# Fitting a minibinder to a Helicobacter DUF4325 protein

This site on a DUF4325 domain-containing protein from Helicobacter poses a mixed chemical problem. Nonpolar side chains lie among acidic ones across its helices and loops, and the chain ends in a lysine- and arginine-rich tail. A binder must cover the greasy surfaces while compensating any polar groups it takes away from water.

Target sequence: MLNVAEIIGKNIGVTTEDGEKLHNKIKETYKEGQKIEVSFDKVMVISHFLNVAIGKLYFEFPETSWDSLDKDIVYRGLSEDDDSLLKKEVIETAKFQSKNPNKAEEIQRKVLRRK

Starting 94-residue binder: SLFSIYGSNLHIEADAPVDVEYISSSGLKVEVELEPEGDDWRIYADVSDLDGEKLAEVEVKLATNNSVYTHEENGVTVTVILVDGELAIKLKRN

A model of the two together, with the target as the first chain:
Amino acid sequence: MLNVAEIIGKNIGVTTEDGEKLHNKIKETYKEGQKIEVSFDKVMVISHFLNVAIGKLYFEFPETSWDSLDKDIVYRGLSEDDDSLLKKEVIETAKFQSKNPNKAEEIQRKVLRRK
Amino acid sequence: SLFSIYGSNLHIEADAPVDVEYISSSGLKVEVELEPEGDDWRIYADVSDLDGEKLAEVEVKLATNNSVYTHEENGVTVTVILVDGELAIKLKRN
């Protein structure tokens, strides 16, 4: 079992650096056909952290591996809202953008504006 | 880049004064101003719907390392987070 708070050393998943720590730990532990648990017990998360830690897997692994990533990585300890954020937004958006790389920058420019 | 995935939470670096507008995947707009104040940051966040109706307003001073502030107004929960110089804002319709 991978404990997120232990891996990132804090109870809040926000930063790119901490997302990378979790990402690397998942990737080095993951083996197709073998279930692993990732526990978010006592960890608040935002979408950016989840995009770096988990969404990025769907860019780095081929589409033929996506069903295994979905089935073999079990996420625990998330609130109902954060579980929905992960499954219905982070993963689905990562899959879409992995297949449509030119659209990613267009979408981000539409939703974020610096003045 | 491969890590520029949009979502329902704003995330930016808090290393200089900023003034940004973000539209969440949940259909809320947040206008954020970030100003240094000593060793801390002062954050202004105005939340509206896409028709321009104001739903919430937050002004808070937070330390840069591990700060969380939550505000609820007009059926919206606004959570302002500052961790190791990275600002995040979570928006939730209740």
């Amino acid at each position: 079992m991978l404990n997120v708070a232990e891996i990132i050393g804090k109870n809040i998943g926000v930063t790119t650096e901490d997302g990378e720590k979790l990402h690397n730990k998942i990737k080095e532990t993951y083996k197709e056909g073998q279930k692993i648990e990732v526990s978010f017990d006592k960890v608040m998360v935002i979408s950016h952290f989840l995009n770096v830690a988990i969404g990025k897997l769907y860019f780095e692994f081929p589409e033929t591996s996506w069903d295994s990533l979905d089935k073999d990585i079990v996420y625990r300890g998330l609130s109902e809202d954060d579980d929905s954020l992960l499954k219905k937004e982070v993963i689905e958006t990562a899959k879409f953008q992995s297949k449509n790389p030119n659209k990613a920058e267009e979408i981000q420019r539409k939703v974020l504006r610096r003045k | 880049s491969l890590f520029s995935i949009y979502g329902s939470n704003l995330h930016i670096e808090a290393d200089a004064p900023v003034d940004v507008e973000y539209i969440s995947s949940s259909g809320l707009k947040v206008e954020v101003e970030l100003e240094p104040e000593g060793d801390d940051w002062r954050i202004y966040a105005d939340v509206s719907d896409l028709d321009g109706e104001k739903l919430a307003e937050v002004e808070v001073k937070l330390a840069t390392n591990n700060s969380v502030y939550t505000h609820e107004e007009n059926g919206v929960t606004v959570t302002v987070i500052l961790v190791d110089g990275e600002l995040a804002i979570k928006l939730k319709r209740n």

All structures here are models, and every effect on binding comes from calculation rather than experiment. Each step alters the current lead, the best design so far, and is judged against it.

## 1. E86I

E86I is predicted to be harmful. In the binder's eighth strand, Glu86 rests against target Thr15 and hydrogen-bonds to the Thr16 backbone. Isoleucine reaches target Val14 instead, but its hydrocarbon side chain cannot make that bond, a likely cost. The starting design stays.

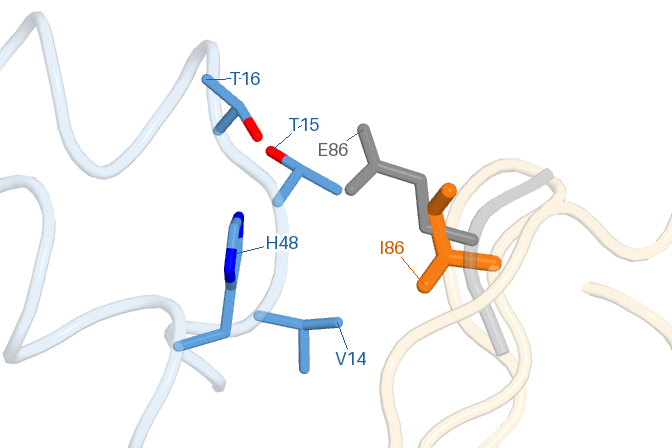
E86I near target Val14, Thr15 and Thr16, with the old side chain gray, the new one orange and target residues blue. Each close-up shows one of several predicted models, with close polar atoms joined by dashes; a bond that most other predictions lack is treated as absent in the text.

## 2. D19W/Y22L

D19W/Y22L is expected to reduce affinity sharply and is dropped. Both positions lie in binder strand 2, which pairs with the target's tail. Trp19 still touches target Lys115 but lacks the backbone bond, while Leu22 only grazes Val111, where tyrosine covered both Val111 and Leu112. The binder shifts, and the strand pairing comes apart.

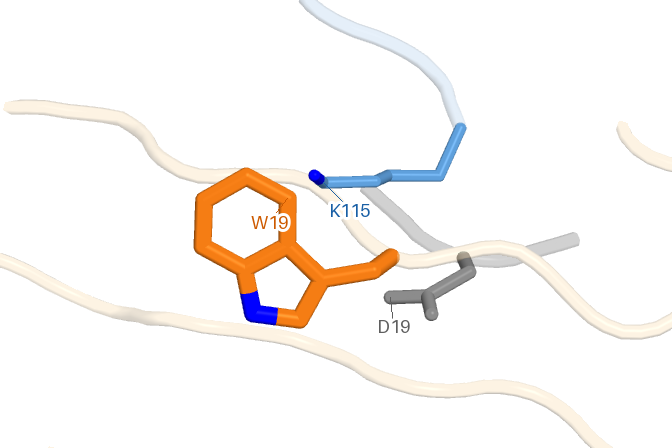
D19W beside target Lys115.

## 3. E86S

The prediction for E86S is harmful, so glutamate stays. Serine hardly reaches target Val14 and Thr15, and the Thr16 bond is absent. As with isoleucine, binder Val83 also loses contact with target Lys10 and Thr15. Together, these variants suggest that position 86 needs both length and a hydrogen-bonding tip.

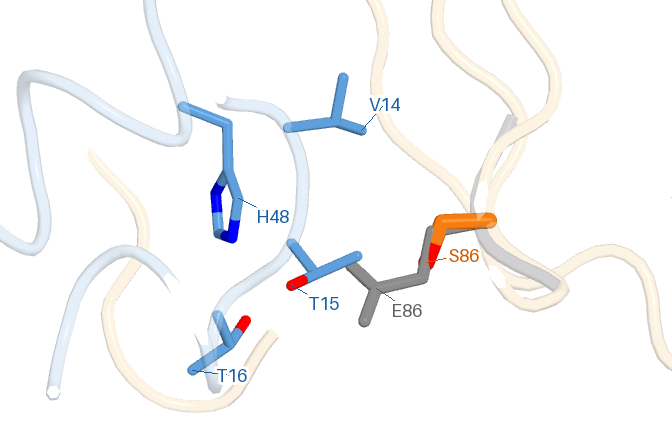
E86S near target Val14, Thr15 and Thr16.

## 4. Y6D/D19N/D84G

Y6D/D19N/D84G is expected to reduce affinity and is set aside. The binder's Tyr6 loop gives up ring packing on target Thr93 and Ile107, and the new aspartate sits near Glu89, where repulsion is plausible. Asn19 loses the backbone bond to target Lys115, and Gly84 removes a salt bridge to Lys10. Any of these could contribute.

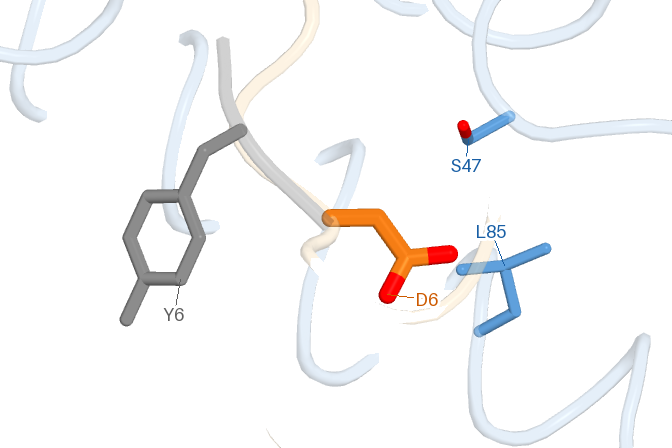
Y6D near target Ser47 and Leu85, with the old binder overlaid on the new pose.

## 5. L10E/E21Q/Y22Q

With L10E/E21Q/Y22Q, predicted affinity falls steeply, leaving the current lead unchanged. Binder Leu10 only brushed the target, but Glu21 held Arg113 through both backbone and charge, and Tyr22 covered Val111 and Leu112. None of the replacements keeps a steady contact as the binder moves. Glutamine probably stands in poorly for the charge, the ring or both.

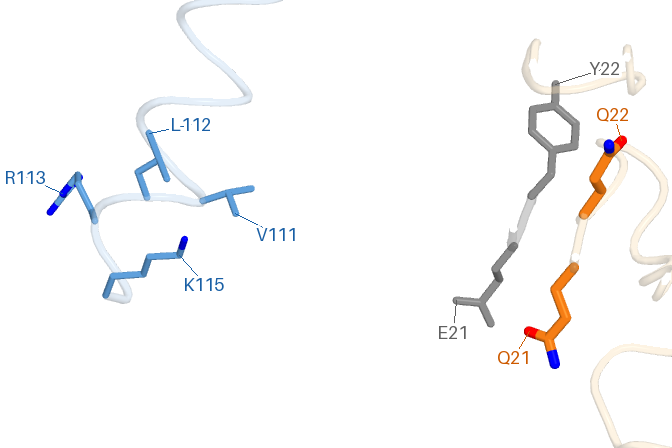
E21Q and Y22Q with target Val111, Leu112, Arg113 and Lys115.

## 6. V20L/I23G

V20L/I23G is predicted to be harmful and is not kept. Binder Val20 sat against target Arg114, and Ile23 paired with the Val111 backbone; their replacements merely skim the tail. Valine and isoleucine branch close to the backbone and favor strands, so leucine and flexible glycine may loosen this edge.

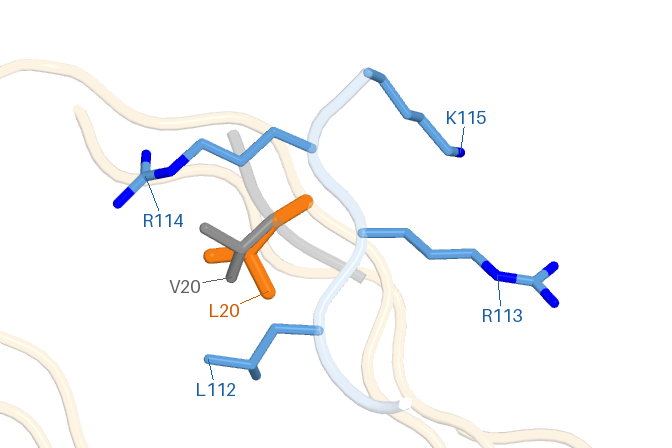
V20L beside target Leu112 through Lys115.

## 7. I5V/V18E

I5V/V18E is expected to enhance affinity. In the binder's opening loop, Val5 settles against target Asn51, whereas isoleucine had no steady partner. In strand 2, Glu18 turns a glancing contact with target Arg114 into a salt bridge, a natural match for the basic tail. Their separate contributions are unknown, and both enter the current lead.

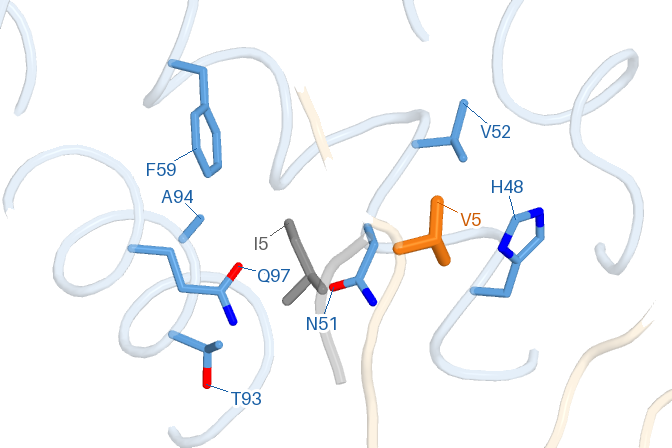
I5V among target residues including Asn51, Thr93 and Gln97.

## 8. D19A/E21R/K92R

D19A/E21R/K92R is predicted to be very harmful and is discarded. Binder Ala19 lets go of target Lys115, and Arg21 puts positive charge beside Arg113, replacing an attraction. The pose shifts and the new Glu18 bridge breaks. Since Arg92 keeps its bridge to target Asp81, the strand 2 changes are the likelier cause.

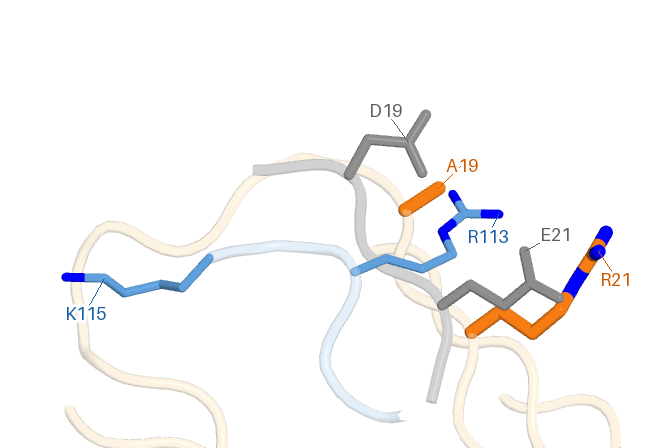
E21R and D19A near target Arg113 and Lys115.

## 9. N9E

On its own, N9E is predicted to be helpful and joins the current lead. This binder loop position keeps its hydrogen bonds to target Ser47, while its packing moves from Ile46 to Ser47. The longer side chain may fit there better, though the contacts change too little to establish why.

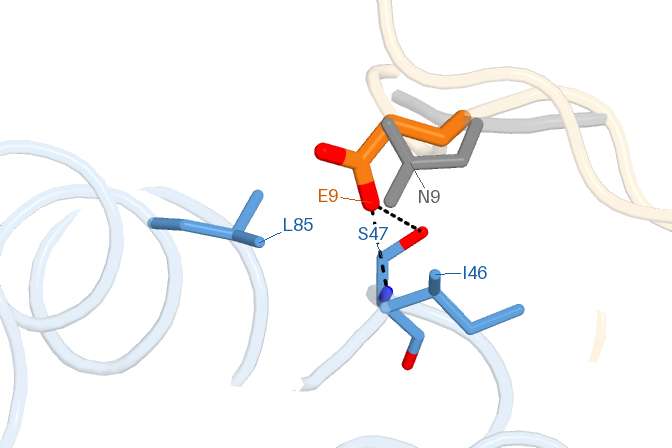
N9E near target Ile46, Ser47 and Leu85.

## 10. D19E

D19E is expected to reduce affinity, so aspartate remains. The binder's Glu19 retains the same charge, backbone bond and packing against target Lys115. The contacts do not account for this result.

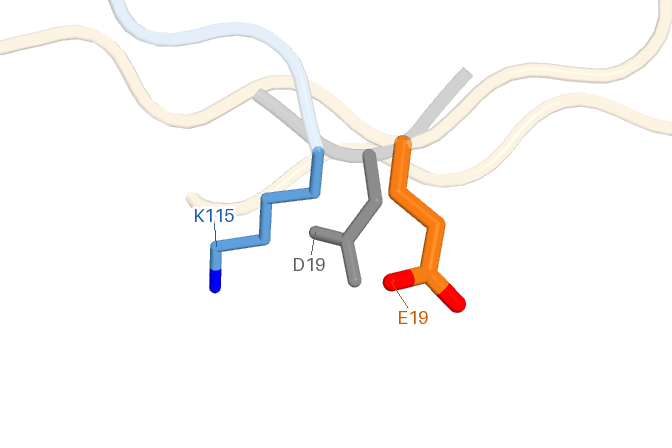
D19E beside target Lys115.

## 11. E18N/V20T/K92R

A large loss of affinity is expected from E18N/V20T/K92R, which is left behind. Neutral Asn18 forfeits the binder's bridge to target Arg114. Thr20 resembles valine in shape but is more polar, and largely loses the packing on Leu112 and Arg114. The binder shifts, although Arg92 again holds target Asp81, which points toward strand 2.

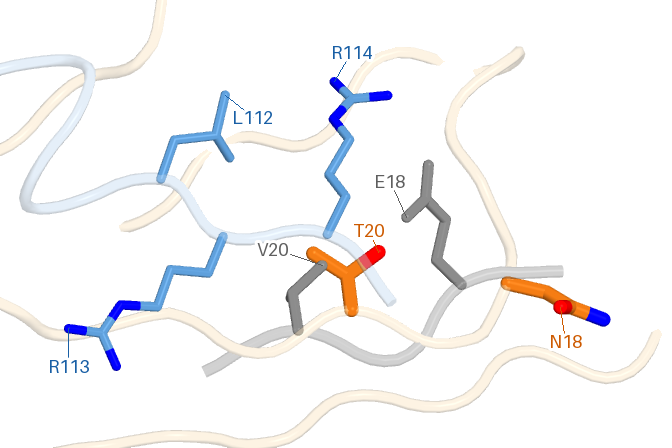
V20T and E18N near target Leu112, Arg113 and Arg114.

## 12. Y6S/V20F

Y6S/V20F is predicted to be harmful, and the current lead stands. Binder Tyr6, now lying against target Ile107 and Val111, gives way to a serine that makes only faint contacts. Phe20 preserves valine's contacts with target Leu112 and Arg114. The missing ring is the more apparent cost, though it is not tested alone.

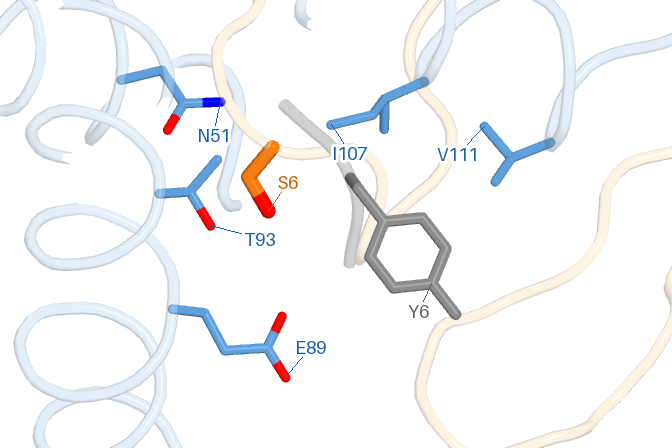
Y6S with target Asn51, Thr93, Ile107 and Val111.

## 13. E21P/Y22W

For E21P/Y22W, the prediction is strongly harmful, and neither is retained. Proline lacks both the amide hydrogen used in pairing with target Arg113 and the charge that currently attracts Lys115. Bulkier Trp22 loses tyrosine's contacts with target Val111 and Leu112. The binder moves, plausibly because its strand can no longer pair.

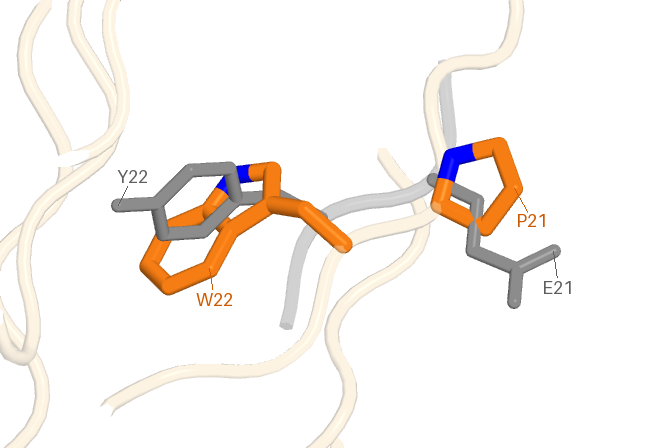
E21P and Y22W, with the old binder overlaid on the new pose and no target residue near enough to draw.

## 14. H11Y/D19E/Y22F

H11Y/D19E/Y22F is expected to enhance affinity and becomes the current lead. In binder strand 1, Tyr11 keeps histidine's contact with target His48 but releases Ile46. Glu19 still pairs with Lys115, and Phe22 keeps an aromatic ring on Val111. Elsewhere, binder Ser8 gains hydrogen bonds to target Glu89. Because D19E alone was unfavorable, the benefit probably comes from the other substitutions or the combination.

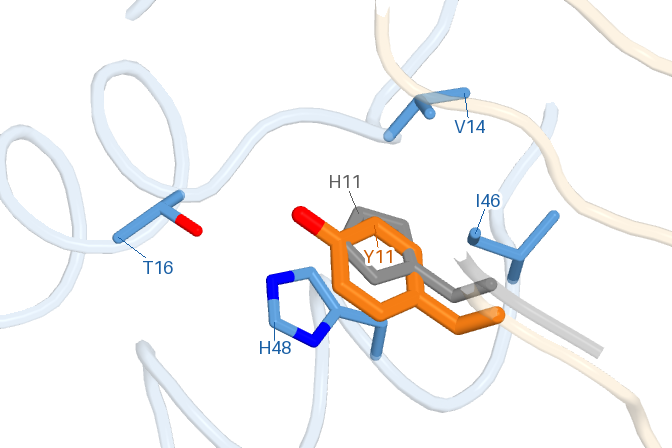
H11Y near target Ile46 and His48.

## 15. E9L/I23V/D84E

E9L/I23V/D84E is expected to reduce affinity greatly and is passed over. Binder Leu9 touches target Ile46 and Ser47 but cannot reproduce glutamate's hydrogen bonds. Val23 keeps its backbone bond to target Val111 while losing packing. Glu84 still bridges to target Lys10 but approaches the acidic Glu17 and Asp18. Each may contribute to the shifted pose.

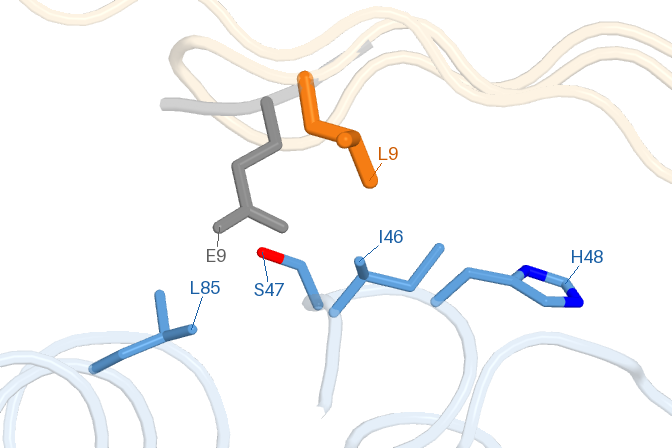
E9L near target Ile46, Ser47, His48 and Leu85.

## 16. N66S

N66S is predicted to be harmless, but offers no advantage and is not adopted. Either side chain in binder strand 6 only brushes target Ile12, suggesting a peripheral position.

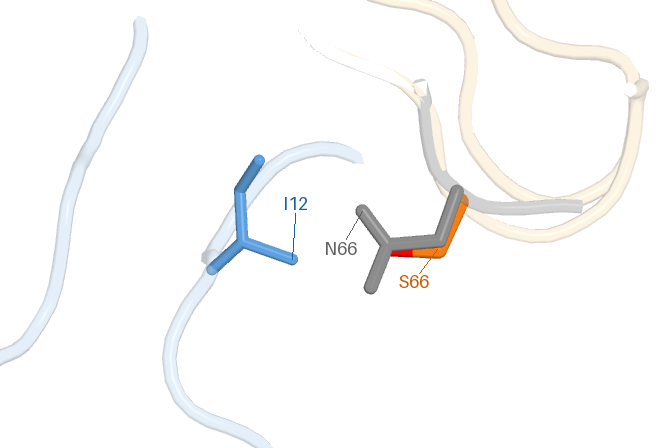
N66S beside target Ile12.

## What the predictions favor

The best design comes from step 14 and carries I5V/N9E/H11Y/V18E/D19E/Y22F. Its modelled interface is confident, and its predicted binding far exceeds that of the start.

Final sequence: SLFSVYGSELYIEADAPEEVEFISSSGLKVEVELEPEGDDWRIYADVSDLDGEKLAEVEVKLATNNSVYTHEENGVTVTVILVDGELAIKLKRN

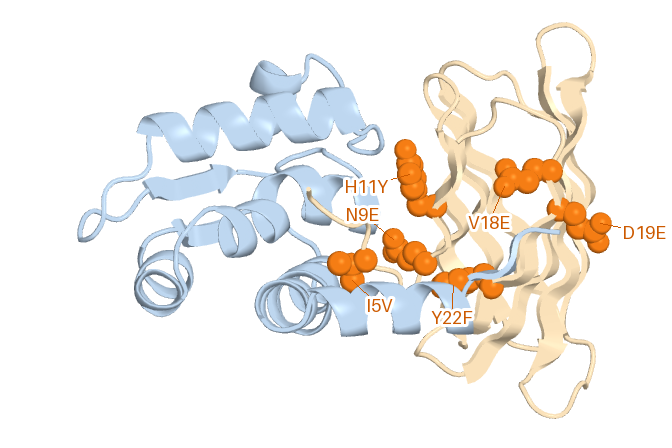
The final complex, with the target pale blue, the binder pale orange and substituted side chains as orange spheres.

Above all, the predictions favor an intact strand along the target's tail, with binder positions 19, 21 and 23 pairing with the backbones of Lys115, Arg113 and Val111. Acids at 18 and 21 complement the tail's positive charge, while Val20, an aromatic ring of moderate size at 22 and Ile23 supply packing.

Elsewhere, they favor binder Val5 against target Asn51, rings at 6 and 11, and glutamates at 9 and 86 that hydrogen-bond to target Ser47 and Thr16. Salt bridges from binder Asp84 to target Lys10 and from Lys92 to Asp81 complete the pattern.

The predictions argue against proline or glycine in the pairing strand, like charges placed together, and hydrocarbon in place of hydrogen-bonding groups. Most of this evidence comes from combined substitutions, so it supports the overall pattern more firmly than any single choice.